Target, hydroxyisourate hydrolase: MNAGISIHVVDVATGKVAEGLTVSVERLKDGNRELTCAGQIAANGLFAELADHSEMFEPGQYEVCLDVADFYRAQGIQLPQVPFLDVLVYRFGLDDPQQHYHLPFKLTAWGLSCFRGGA

Starting nanobody: QLQLVESGGGLVQAGGSMRLSCAASGTIDKYVMGWHRQAPGKQRELVARIFGRITFADDSVKGRFTISRDNTKNTVYLQMNSLKVEDTAVYYCAALEPPPSSGPKEPITYWGQGTQVTVSS

In silico complex, binder last:
Amino acid sequence: MNAGISIHVVDVATGKVAEGLTVSVERLKDGNRELTCAGQIAANGLFAELADHSEMFEPGQYEVCLDVADFYRAQGIQLPQVPFLDVLVYRFGLDDPQQHYHLPFKLTAWGLSCFRGGA
Amino acid sequence: QLQLVESGGGLVQAGGSMRLSCAASGTIDKYVMGWHRQAPGKQRELVARIFGRITFADDSVKGRFTISRDNTKNTVYLQMNSLKVEDTAVYYCAALEPPPSSGPKEPITYWGQGTQVTVSS
């Protein structure tokens, strides 16, 4: 795997990848937020746009944002007026940009699992 | 080519509200849309941005300004409440094509021409 960040998302309720899920990656720097990448989960379950940015990751704090509620609404799932997961924010640290940081998200409308892979 | 046209600016008293609109010449679905502002003698700064339903607002406007979009109208809005004199600036609509080619700098792909917002005390 190349150095940098990769993201894979599976909808656990169906066992299928969360194709079309809106995602962004931001770096937190000196009280500011720098948008690193934004796009949608591809048909293979990956956020493919991150591969084009592998050389731009620096040590620091990052946030992944996932538009979980819109993904499930687009699937025809009825959600409460205040959805339990709306825009999900996952903050993590990247210490060594020569390493690969894989983030495998497992989602439902009611929960998530994610921890670093790729090491 | 995406063209962006702002409207809704003008003069408003402090404490007032104003809504800016940005009409795009085409589909905005794939862009990170945003509002930037530039006060006289200052650098242009990000006010708020939106991608899908993922939003960000600068701390100076958080709680007072809300960005939204209507993809069926190819339009982005900035609702500005509790306006302050320091909000006086030219406000620019911006579209960022999410890079494969850009680094963390987030270079804006398209800019509008700007609309003046003047907040009087």

The site spans target strands carrying T22–E26, R33–Q40 and C65–D67, with an acidic cluster (D67, D70, D86) and a partly helical stretch at E49–M56. The binder initially approaches through CDR2, CDR3 and V32 of CDR1. Numbering is sequential along each chain. All structures and binding effects are computed, not measured, and may be mistaken.

## Variant 1

Problem: How does P98T/P100A in CDR3 compare with the start?

Solution: It ranks worse. The prolines lie against target A38 and D52, respectively. Replacing both may loosen the loop, but the variant cannot be placed reliably, so contacts offer no explanation.

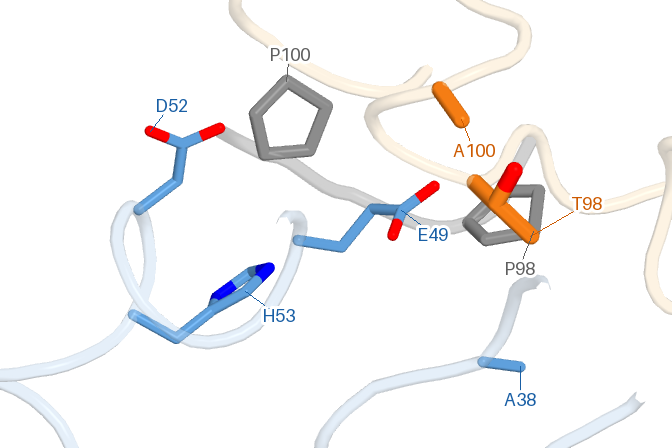
P98T/P100A overlaid on the earlier pose near target A38 and D52, with old side chains gray, new ones orange and target residues blue. Dashes in these pictures mark polar contacts in a single prediction; the description keeps to bonds found in a majority of the models.

## Variant 2

Problem: What does F51H/R53P/I54L/P99R do across CDR2 and CDR3?

Solution: The predicted effect is strongly negative. Originally, binder F51 covers target T22, A38 and G39, binder I54 meets V23 and C65, and binder R53 pairs with the acidic cluster. Proline removes that charge, a plausible cost, but the edits are inseparable and the new pose uncertain.

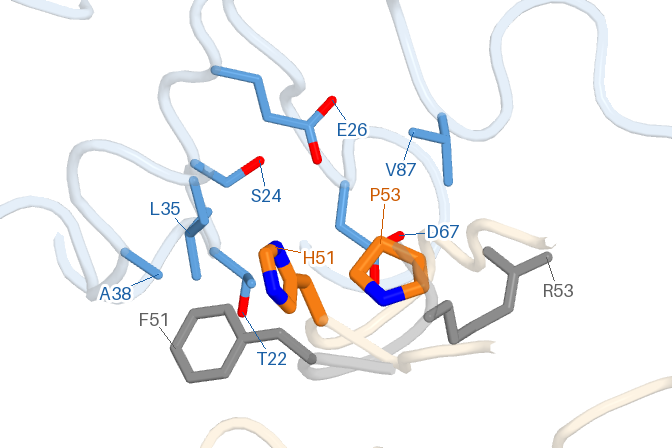
F51H/R53P overlaid on the earlier pose near target T22, A38 and D67.

## Variant 3

Problem: Where does G52P/P100A/P104K/T109I rank?

Solution: Far worse, with no dependable pose. Binder G52 originally grazes target T22 and D67, while P104 rests on target M56. Proline might strain CDR2, or lysine suit methionine poorly, but neither is tested alone.

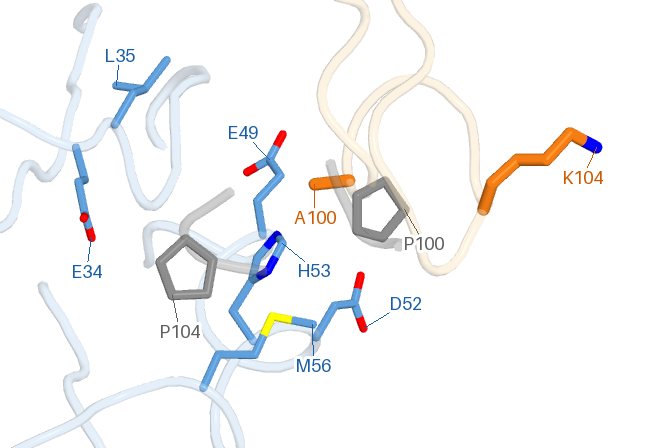
P100A/P104K overlaid on the earlier pose near target D52 and M56.

## Variant 4

Problem: What follows from R49T/F56N in CDR2?

Solution: It ranks far worse. Threonine cannot reproduce arginine's salt bridge to target E26, and asparagine offers less surface than phenylalanine to target R33. Either could matter, though the new placement is unreliable.

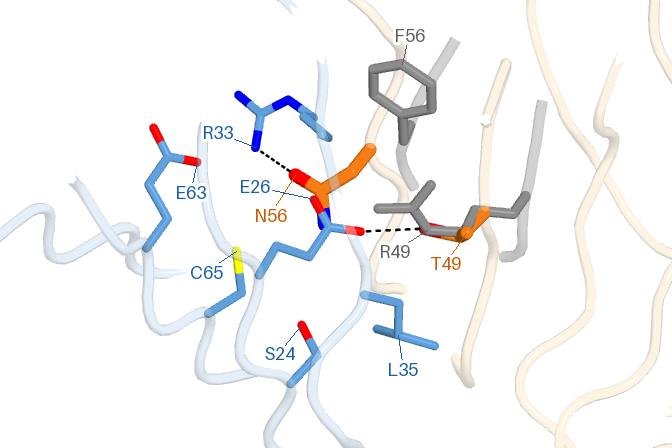
R49T/F56N beside target E26 and R33.

## Variant 5

Problem: Still working from the start, how does L96Q/S102G in CDR3 fare?

Solution: It ranks better and is carried forward. A faint contact with target L35 and a backbone hydrogen bond to target H53 disappear. Binder P99, however, now meets target L35 and bonds backbone to backbone with target A38, suggesting that the loop settles closer to the strand.

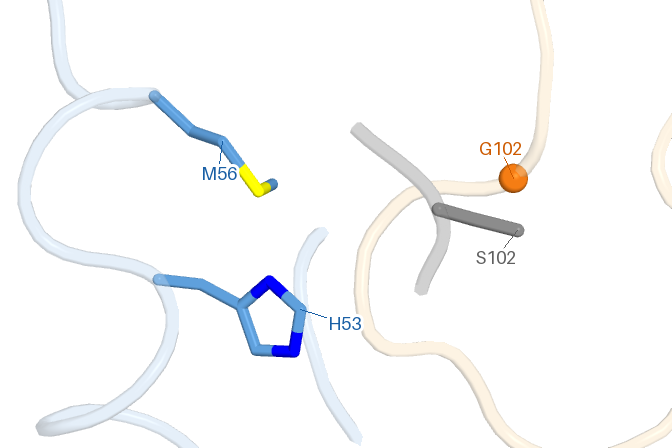
S102G beside target H53 and M56.

## Variant 6

Problem: What is the effect of F51Y/P100A/S101T?

Solution: The predicted effect is positive, giving a new best design so far. Tyrosine keeps the ring's packing and adds a hydrogen bond to target G39's backbone. Binder T101, replacing a loosely engaged serine, bonds to the target backbone at E49 and A51 and nestles against L50, M56 and F57. Binder A100 retains target E49 but releases H53. The added bonds may help, though no edit is isolated.

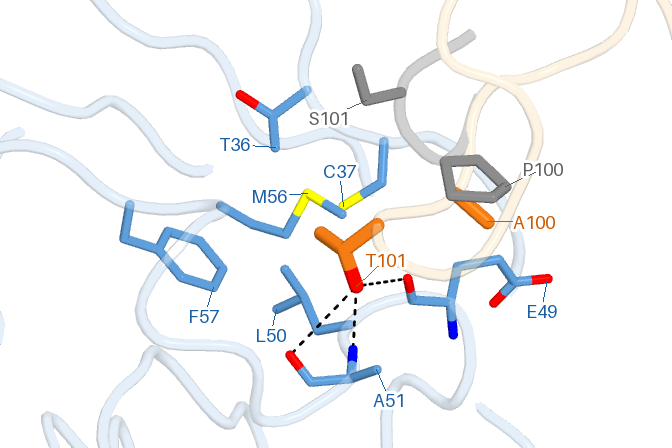
P100A/S101T near target E49, L50 and M56, with the old binder overlaid on the new pose.

## Variant 7

Problem: How does P99K alone fare in CDR3?

Solution: It ranks worse. Lysine reaches target E49 and forms a salt bridge with D52, but gives up proline's packing along target L35–C37. The bond to target A38 passes to binder P98, and binder T101 loses its backbone pairing with target E49. The charge pair apparently cannot repay this rearrangement.

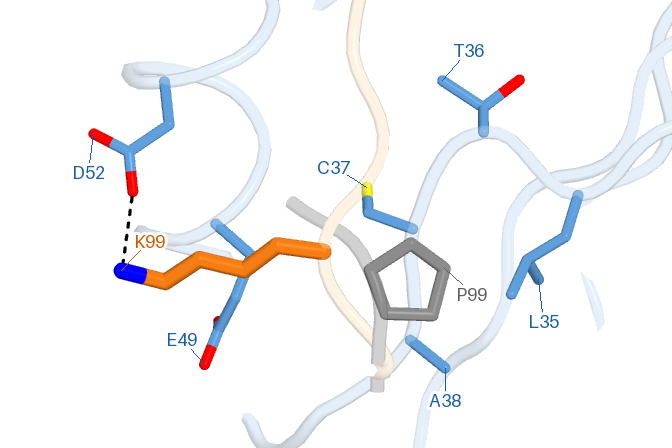
P99K with target L35–A38, E49 and D52.

## Variant 8

Problem: What does V32T/R49E/R53L/I54A do in CDR1 and CDR2?

Solution: It ranks far worse, without a trustworthy pose. Both salt-bridging arginines go, glutamate would face target E26, and alanine offers less to target V23 and C65. Charge mismatch and lost packing are likely contributors.

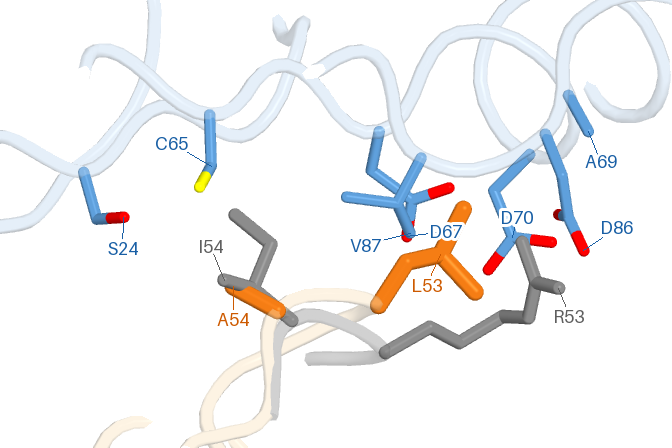
R53L/I54A overlaid on the earlier pose near target C65, D67 and D86.

## Variant 9

Problem: Where does G103P in CDR3 rank?

Solution: Worse than the best design so far. Neither residue holds a target contact, and binder T101 even gains one with target C37. Contacts do not explain the result; proline may restrict the loop unfavorably.

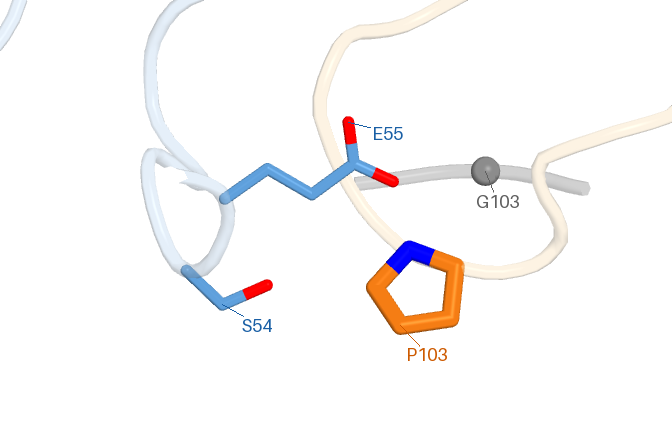
G103P near target S54 and E55.

## Variant 10

Problem: What happens with V32A/P98T/P99K/T109I?

Solution: It ranks better, and all four edits stay. The pose shifts. Binder T98 adds hydrogen bonds to target A38's backbone, having an amide hydrogen and a hydroxyl that proline lacks. Binder R49 and Q96 gain bonds to the target backbone at R33 and L35.

Meanwhile, binder A32 and K99 only brush the target, I109 stays clear, and contacts with target E49 and a salt bridge to D70 are lost. P98T and P99K each appeared in a lower-ranked variant, so their value seems to depend on their neighbors.

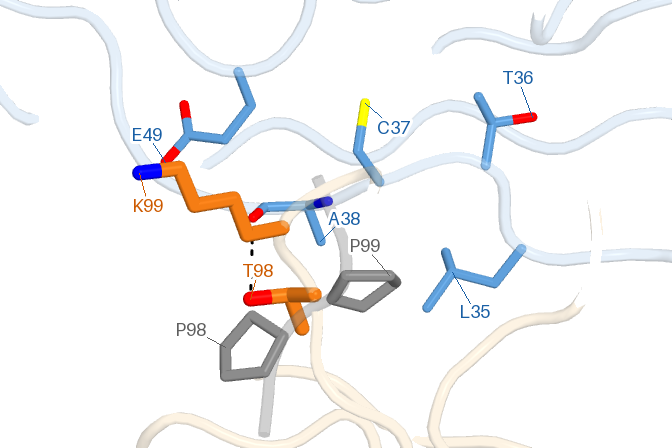
P98T/P99K with target L35–A38 and E49.

## Variant 11

Problem: What does K99Y do in CDR3?

Solution: Its predicted effect is strongly negative. Lysine skims target E49 and tyrosine skims target A38, but the pose moves and binder T98 loses its backbone pairing with A38. The ring probably harms the fit indirectly.

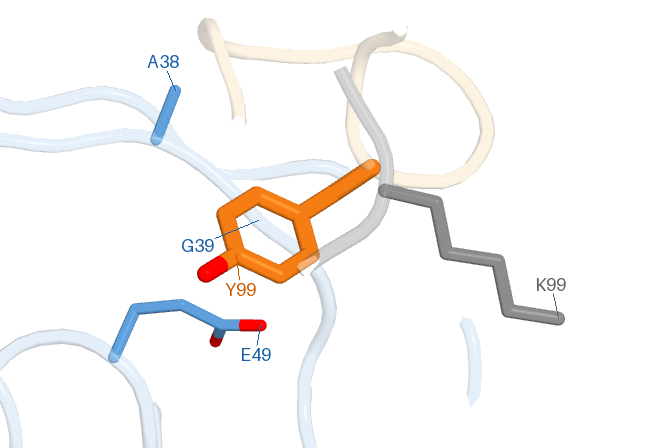
K99Y near target A38 and E49, with the old binder overlaid on the new pose.

## Variant 12

Problem: How does the CDR3 charge reversal K105E fare?

Solution: It ranks about the same and is not kept. Lysine lies against target M56 and E58, whereas glutamate makes no lasting contact. Lysine's contacts therefore seem to add little.

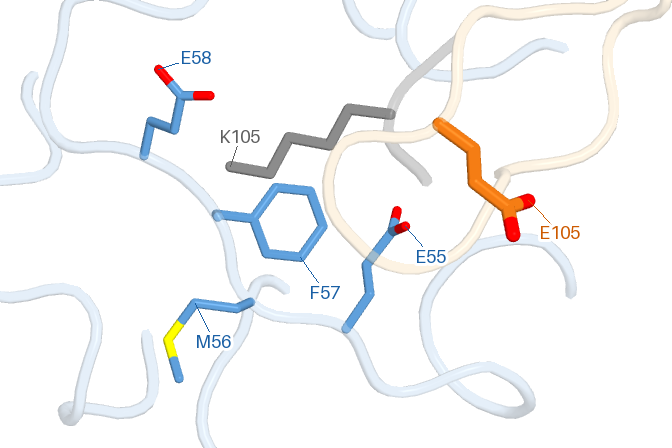
K105E beside target M56 and E58.

## Variant 13

Problem: Where does R49K/R53F/T101F/G102A rank?

Solution: Far worse, and its placement is unresolved. Phenylalanine cannot replace binder R53's salt bridges to target D67 and D86, and lysine may not match R49's bonds to target E26 and R33. The two CDR3 edits, at positions lacking stable contacts, could also contribute.

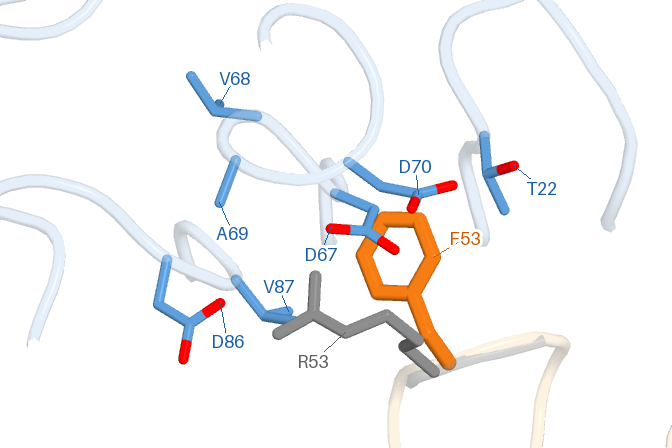
R53F overlaid on the earlier pose near target D67, D70 and D86.

## Variant 14

Problem: What is the effect of Y51S in CDR2?

Solution: It ranks far worse. Tyrosine covers target T22, A38 and G39 and hydrogen-bonds to G39 and Q40; serine hardly reaches A38. Although binder R53 regains its bridge to target D70, a hydroxyl without the ring appears insufficient.

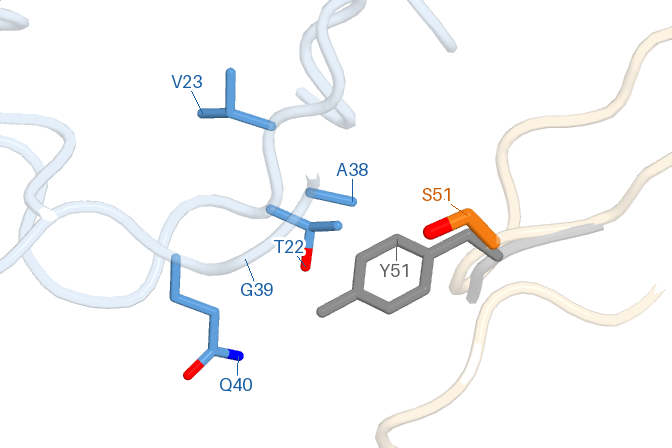
Y51S with target T22 and A38–Q40.

## Variant 15

Problem: How does R53K/T98Q compare?

Solution: The predicted effect is strongly negative. Lysine bridges only target D70, whereas arginine's branched tip spans D67 and D86. Glutamine still bonds to target A38 but loses the backbone-to-backbone link. Keeping charge and polarity seems inadequate, though either edit could be responsible.

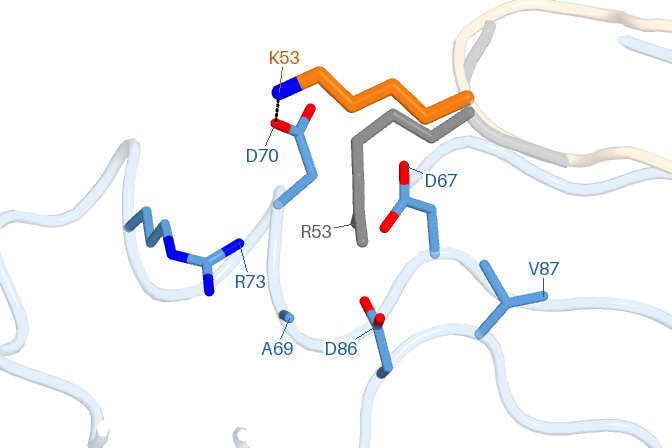
R53K among target D67, D70 and D86.

## Variant 16

Problem: What follows from Y51V/T98I?

Solution: It ranks far worse, and no reliable pose emerges. Both edits remove hydroxyls that bond along target A38–Q40, and valine also lacks the ring. Small nonpolar side chains may suit this stretch poorly.

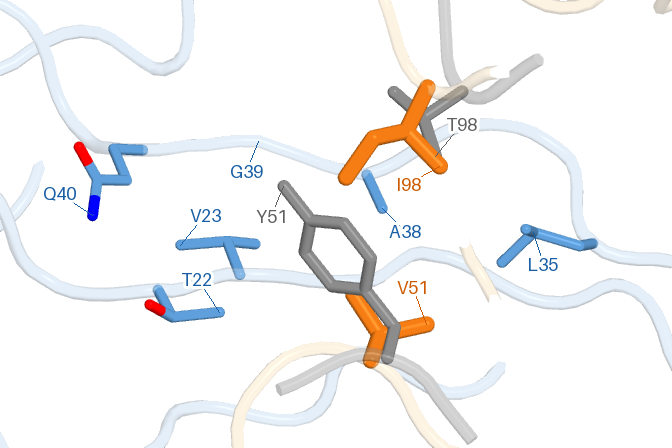
Y51V/T98I near target T22 and A38–Q40.

## Variant 17

Problem: What does K105V do in CDR3?

Solution: It ranks better and is kept. Valine retains the contact with target M56 and drops E58, while binder T101 gains a backbone pairing with target T36. A compact hydrophobic side chain may suit methionine better than either charged residue does.

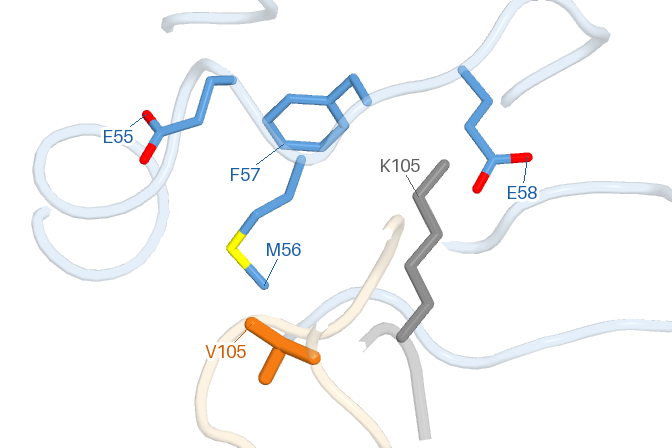
K105V beside target M56 and E58.

## The resulting design

The best design overall carries V32A/F51Y/L96Q/P98T/P99K/P100A/S101T/S102G/K105V/T109I. It ranks far better than the start, and its interface is predicted with confidence.

Final sequence: QLQLVESGGGLVQAGGSMRLSCAASGTIDKYAMGWHRQAPGKQRELVARIYGRITFADDSVKGRFTISRDNTKNTVYLQMNSLKVEDTAVYYCAAQETKATGGPVEPIIYWGQGTQVTVSS

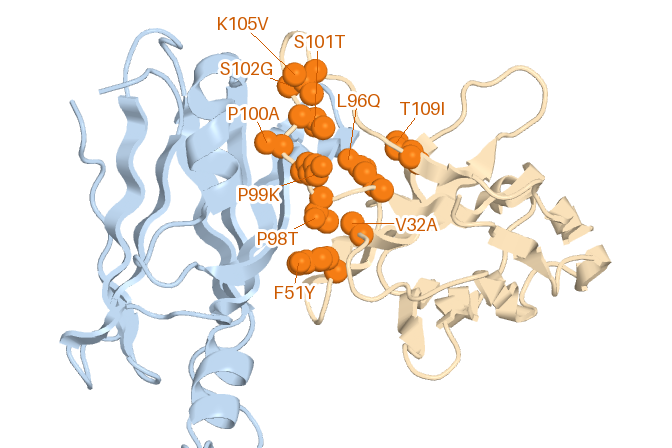
The final complex, with the target pale blue, the binder pale orange and side chains that differ from the start as orange spheres.

The predictions favor a CDR2 with arginines at 49 and 53, facing target E26 and the acidic cluster, and tyrosine at 51 for both packing and hydrogen bonding. Hydrophobic I54 and F56 complete that binder surface, though neither is tested alone.

In CDR3, they favor hydrogen bonds to the target's L35–A38 backbone, supplied by binder Q96, T98 and T101. Small nonpolar residues at binder positions 100 and 105 meet target M56, and glycine at 103 bonds through its backbone to target M56 and E58.

They argue against shrinking binder Y51, placing tyrosine at 99 or proline at 103, and combinations that replace either CDR2 arginine. CDR3 edits are best judged together, since one can move its neighbors' contacts.